# Mutations in a minibinder against a Lactococcus IrrE N-terminal-like protein

The target was an IrrE N-terminal-like domain-containing protein from Lactococcus, and the sequence used may represent a single domain of it. Its binding site combined β-strands, one with an edge open to backbone pairing, with neighbouring helices and loops.

Target sequence: MKSVQEILQETGCTIIWNHSNAKGLYIKELNCIYLSLDYEELETKSFLYHECGHLLSEDTKAQLKSVELKQERKANDFMIGACIDEVAPDYEDCPYLLTACEIISRFNLPEKLFDDITVAIKNYLVKHNWVS

Starting minibinder, 92 residues: QPGPPRVVRRRTIGPNKVEVEVYLKENLDEPEDTFTIELPPGLKADVNDEFELSADDWDEIYAAADRFGPSLMGGVLLLLAARLKREAEAAQ

Predicted structure:
């Protein structure tokens, strides 16, 4: 629904870009997202989308593993939706080519997300009336 | 204890983007590190300056690095991003 740009504008979040080992990091206390310059364009966008997921939930460093896993799952759910939104317009004339394998390949996402991505694609196709 | 003296150079490279270079004062020919700070959309930056990190700056840097777990240079980055954001907000 809201674009990442709209989210950043509304929340006032600062992005810090650097050549580093860390892919991305949201720091609630400073309202900033740290992102690496060392990755390909779409892969970097997936890192930004993931951290925006943390931003939207106002996540802090979890003390309990169960809370950490829930935070990561929610951030991944947001990332998946944003990745689909990013590339789905390319498939308007050929929606059957918008697949989980395609999304994973384009953004270099973890294969363990395959089922979650499949569900998110189905929801996108229904929402945009691209199914018959 | 502060490390070797560092000089910061900031240059606006877009309407909300600032390139920041951090140098060891003893070697101004090549930056120790380079960052890009991207302010929130709609918040503008207009800087082109140079300054040395003060003792008070180092206190903030060590505190940030200890609290949030980035490297010492990560602490510098966090200080400079927060400062730039405050400056830009004050200018609006």

All structures and binding outcomes described here were predicted by computer, and none was measured.

In the starting model, the binder's third strand ran alongside target I15 to N18, and the following loop reached the target's first helix. The binder's two helices covered target I16, I27, E29, L30 and Y34. Each variant was made from, and compared with, the parent sequence, meaning the best design up to that point.

## L to K at position 77

With L to K at position 77, in the binder's second helix, the variant was expected to be a much stronger binder, and it became the parent sequence. Lysine lay against target I16 and Y34, as leucine had. Elsewhere, the backbone of binder G74 gained a hydrogen bond to target Y34, while that of binder T34 lost one to target N18. Lysine may have suited a partly exposed spot, offering a nonpolar stem to the target and a charged tip to water.

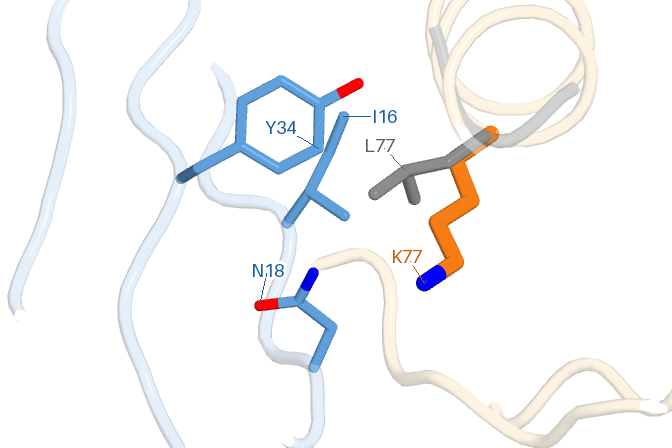
L to K at position 77, with the old side chain in gray, the new one in orange and target I16, N18 and Y34 in blue. Each close-up shows one of several predicted models, with close polar atoms joined by dashes; a bond that most other predictions lack is treated as absent in the text.

## P to W at position 40

P to W at position 40, in the loop after the binder's third strand, was expected to give a much weaker binder. Proline had rested against target G12 and C13, whereas the variant could not be placed reliably on the target. The large indole may not have fitted so close to the target's backbone, though there were no dependable contacts to confirm this.

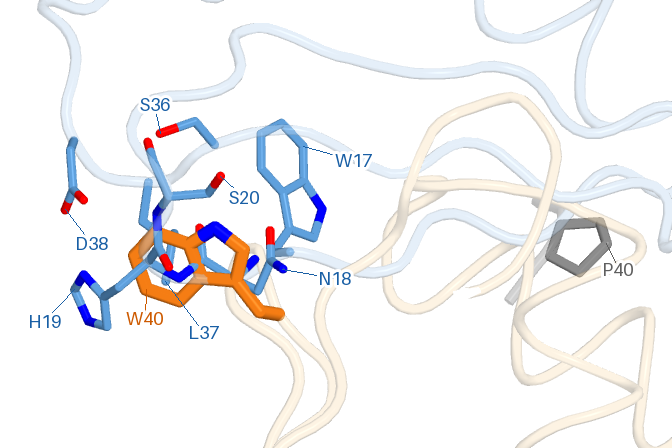
P to W at position 40, laid onto the parent's pose, with target W17 to S20 and S36 to D38.

## F to W at position 68

Changing F to W at position 68, in the binder's first helix, left expected binding about the same, so the parent sequence kept phenylalanine. Both rings met target I27, E29 and L30. The patch apparently had room for a larger aromatic group but offered it nothing extra.

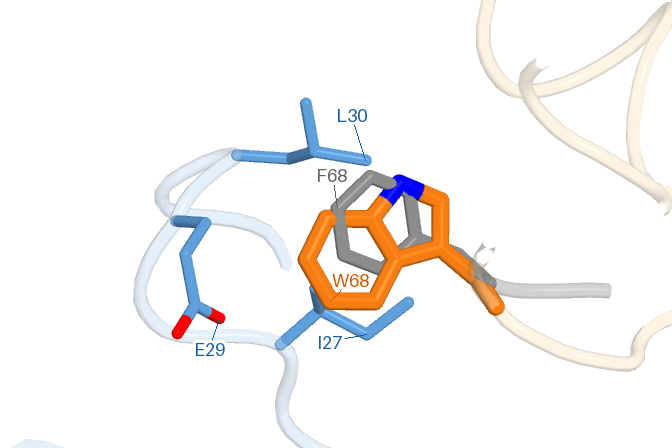
F to W at position 68 beside target I27, E29 and L30.

## T to I at position 36

A stronger binder was expected from T to I at position 36, in the binder's third strand, and the mutation was carried forward. Both residues formed a backbone hydrogen bond with target W17 and leaned against it. Isoleucine retained the β-branching that suits a strand while replacing a hydroxyl with hydrocarbon, probably a better match for the indole ring.

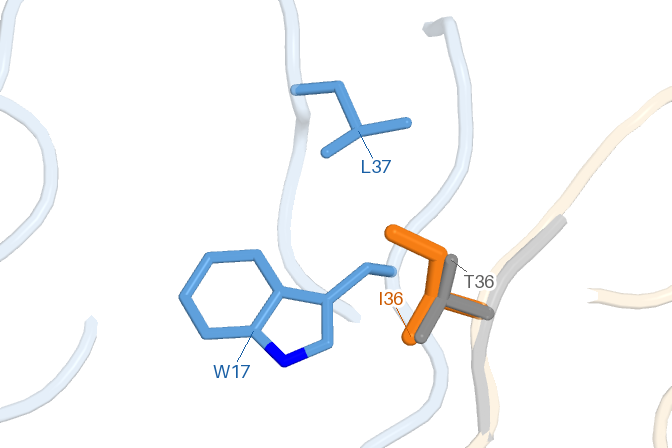
T to I at position 36 with target W17 and L37.

## F to L at position 68

The variant with F to L at position 68 was expected to bind about as well as the parent sequence and was set aside. Leucine still reached target E29 and L30 from the first helix but no longer touched I27. Neither that contact nor an aromatic ring seemed essential here.

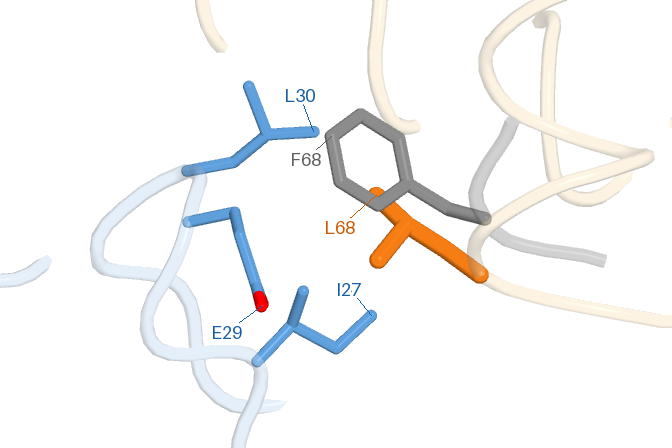
L in place of F at position 68, near target I27, E29 and L30.

## P to S at position 40

P to S at position 40 made no appreciable difference to expected binding, and proline stayed. Serine remained against target G12 while losing C13. Set beside the tryptophan result, this suggested that small size mattered more at this loop position than the proline ring itself.

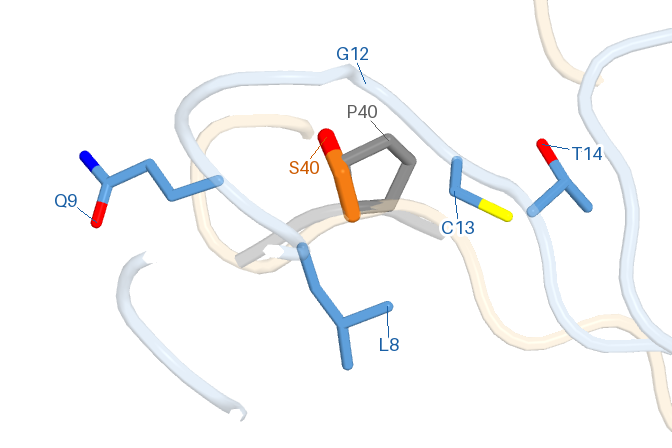
P to S at position 40 with target L8, Q9, G12, C13 and T14.

## P to Q at position 41

Mutating P to Q at position 41, the next residue in the binder's loop, was expected to produce a weaker binder. Proline had nestled against Q5, L8 and Q9 on the target's first helix. Glutamine only grazed Q5 and Q9 and lost L8, so a flexible polar chain seemed a poor substitute for the compact nonpolar ring.

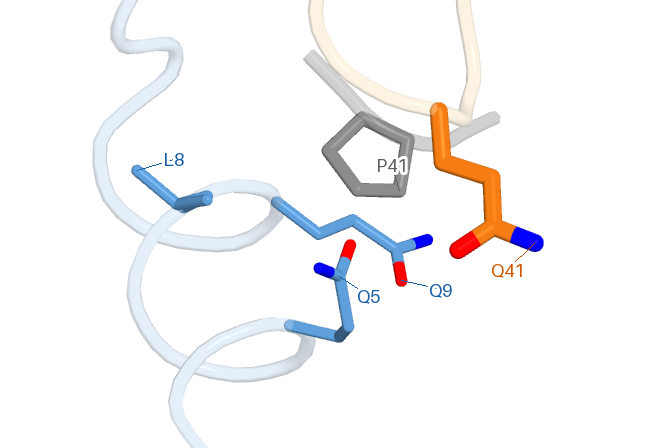
P to Q at position 41 opposite target Q5, L8 and Q9.

## P to N at position 41

With P to N at position 41, the design was expected to be a much weaker binder. Asparagine made no lasting contact with the target, and the binder shifted. Binder G74 and L78 lost their contacts with target Y34, and binder A81 left target I16. Instead, binder R11 hydrogen-bonded to the backbone of target L37, while binder I13 and P15 met target W17 and V4, respectively. The proline may therefore have helped to position the whole interface.

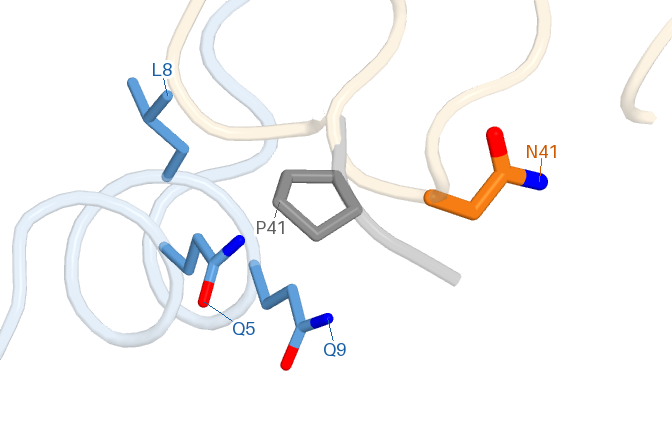
N in place of P at position 41, with target Q5, L8 and Q9.

## E to M at position 38

A much weaker binder was expected from E to M at position 38, in the binder's third strand. Methionine preserved both the backbone pairing and the packing with target I15, but lost the hydrogen bond that glutamate had made to target W17. That bond, plausibly between the carboxylate and the indole NH, appeared to supply something that a nonpolar chain of similar length could not.

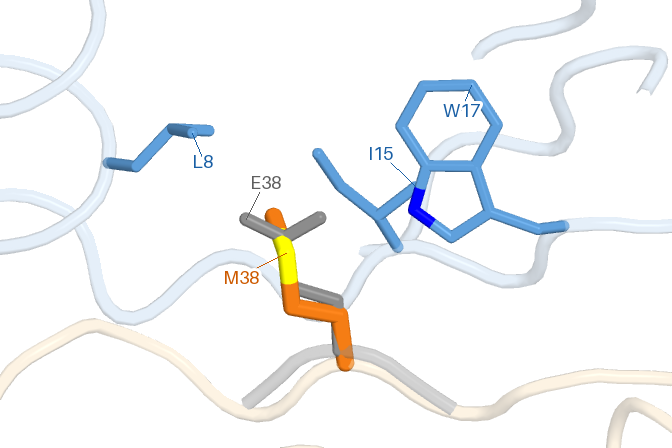
E to M at position 38 among target L8, I15 and W17.

## I to L at position 36

After I to L at position 36, expected binding was essentially unchanged, and the parent sequence retained isoleucine. Leucine made the same backbone hydrogen bond and side-chain contact with target W17. Since leucine is not β-branched, the earlier gain over threonine probably came from hydrophobic character more than from exact shape.

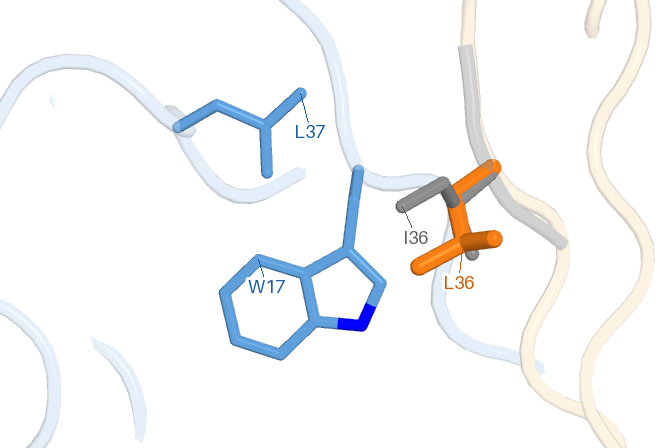
I to L at position 36 beside target W17 and L37.

## P to R at position 41

The variant carrying P to R at position 41 was expected to be a weaker binder. Arginine lay against target Q5 but gave up L8 and Q9. All three polar replacements had now lost target L8, which pointed to proline's close fit, its stiffening of the loop, or both.

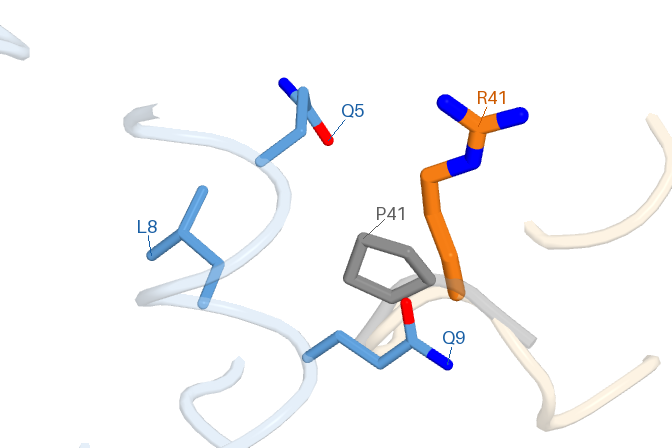
P to R at position 41 near target Q5, L8 and Q9.

## E to Y at position 38

E to Y at position 38 was expected to yield a much weaker binder. Tyrosine kept the backbone bond to target I15 and touched both I15 and W17, but the hydrogen bond to W17 was gone. Binder I36 also lost its packing against target W17, while binder F35 gained contact with target I16. The missing hydrogen bond, shared with the methionine variant, was the likeliest cause.

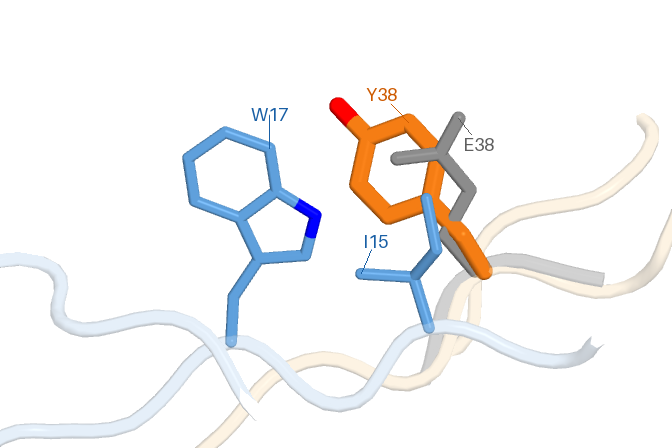
E to Y at position 38 with target I15 and W17.

## A to I at position 82

With A to I at position 82, in the second helix, the binder was expected to be neither stronger nor weaker, so alanine remained. Alanine had made no consistent target contact. Isoleucine reached target L30, and binder L78 picked up target C32, but this extra nonpolar contact brought no evident benefit.

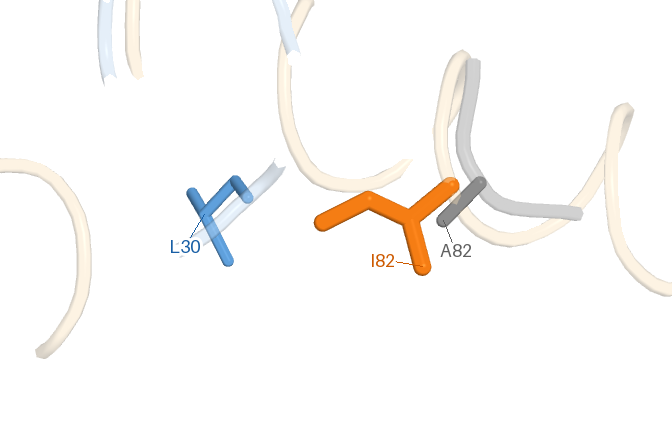
A to I at position 82 next to target L30.

## A to S at position 81

A to S at position 81, in the same helix, was expected to give a comparable binder and was not adopted. Serine sat against target I16 just as alanine had. The added hydroxyl was apparently small enough to be tolerated, although it formed no new hydrogen bond with the target.

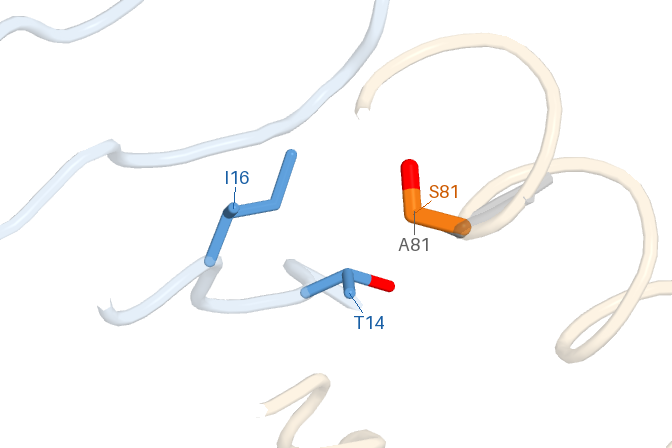
A to S at position 81 with target T14 and I16.

## K to R at position 77

Expected binding held about level with K to R at position 77, and the parent sequence kept lysine. Arginine maintained the contacts with target I16 and Y34 and extended to N18. The two residues share a long stem and a positive tip, which may explain why they were interchangeable.

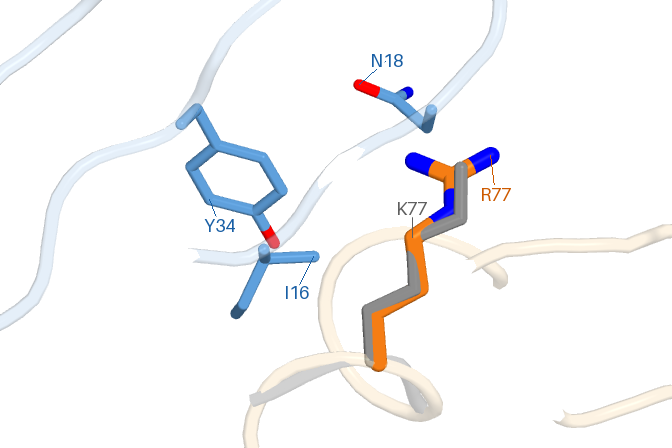
K to R at position 77 among target I16, N18 and Y34.

## F to Q at position 68

The variant with F to Q at position 68 was expected to be a binder of similar strength, and phenylalanine stayed. Glutamine touched target I27 and L30 but not E29. With aromatic, aliphatic and polar residues all faring alike, this helix position seemed to depend little on side-chain chemistry.

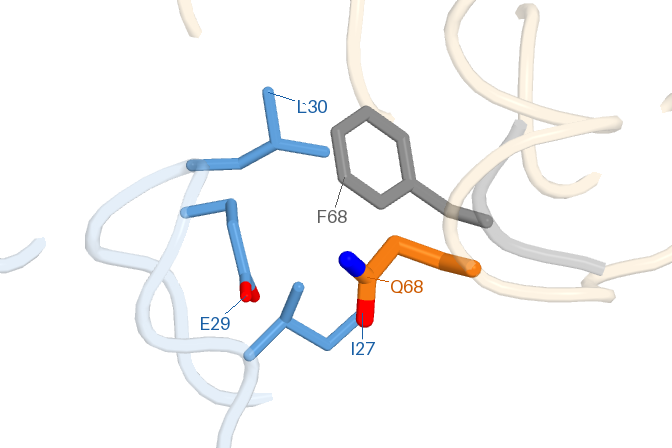
F to Q at position 68 facing target I27, E29 and L30.

## L to A at position 78

Changing L to A at position 78, in the second helix, was expected to make a stronger binder, and this variant became the parent sequence. Leucine had touched target L30 and Y34, whereas alanine touched only L30. However, binder P70 now met target I27, and binder K85 settled against target G12 and T14. The smaller side chain may have let the helix and its adjoining loop sit closer to the target.

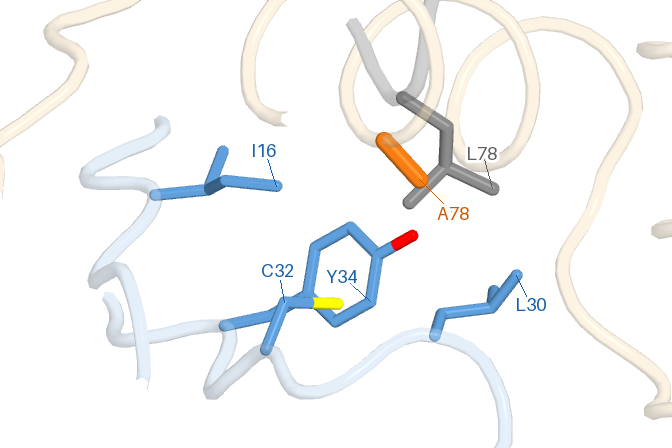
L to A at position 78 with target I16, L30, C32 and Y34.

## K to H at position 85

K to H at position 85, farther along the second helix, left expected binding much as it was and was not carried forward. Histidine stayed against target G12 and T14 but lacked lysine's hydrogen bond to the G12 backbone. That bond apparently contributed little, perhaps because water competed for it.

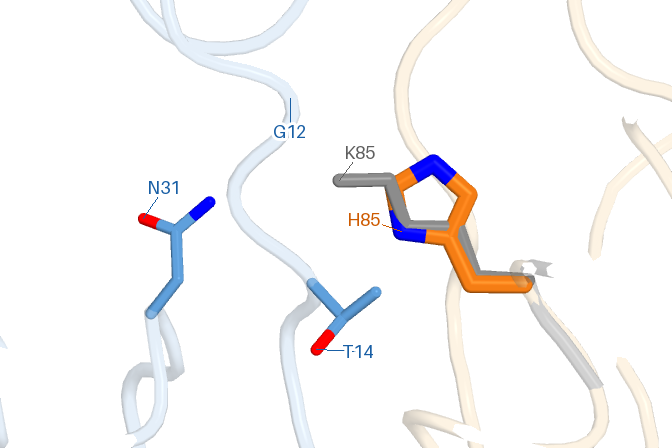
K to H at position 85 near target G12, T14 and N31.

## The final design

The best design overall combined L to K at position 77, T to I at position 36 and L to A at position 78. It was expected to be a much stronger binder than the starting sequence, and its interface was predicted with confidence.

Final sequence: QPGPPRVVRRRTIGPNKVEVEVYLKENLDEPEDTFIIELPPGLKADVNDEFELSADDWDEIYAAADRFGPSLMGGVKALLAARLKREAEAAQ

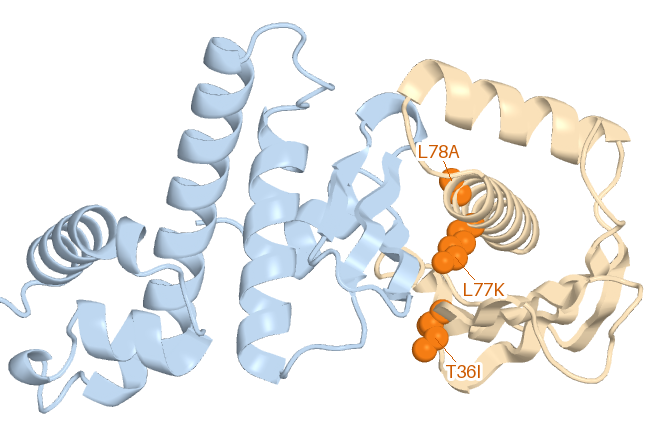
The whole final complex, with the target in pale blue, the binder in pale orange and the side chains that differ from the start as orange spheres.

## What the predictions favored for this target

The predictions favored a binder strand paired with the backbone of target I15 and W17. On that strand, they preferred isoleucine or leucine at position 36 to cover target W17, and glutamate at position 38 to hydrogen-bond with it. In the following loop, they favored a small residue at position 40, against target G12, and proline at position 41, against target Q5, L8 and Q9.

On the binder's second helix, lysine or arginine suited position 77, beside target I16, and alanine was preferred to leucine at position 78, beside target L30. Binder positions 68, 81, 82 and 85 tolerated the replacements tried without gaining from them. The changes to avoid, as far as predicted binding went, were a residue as bulky as tryptophan at position 40, polar replacements for proline at position 41, and side chains at position 38 that gave up the hydrogen bond to target W17.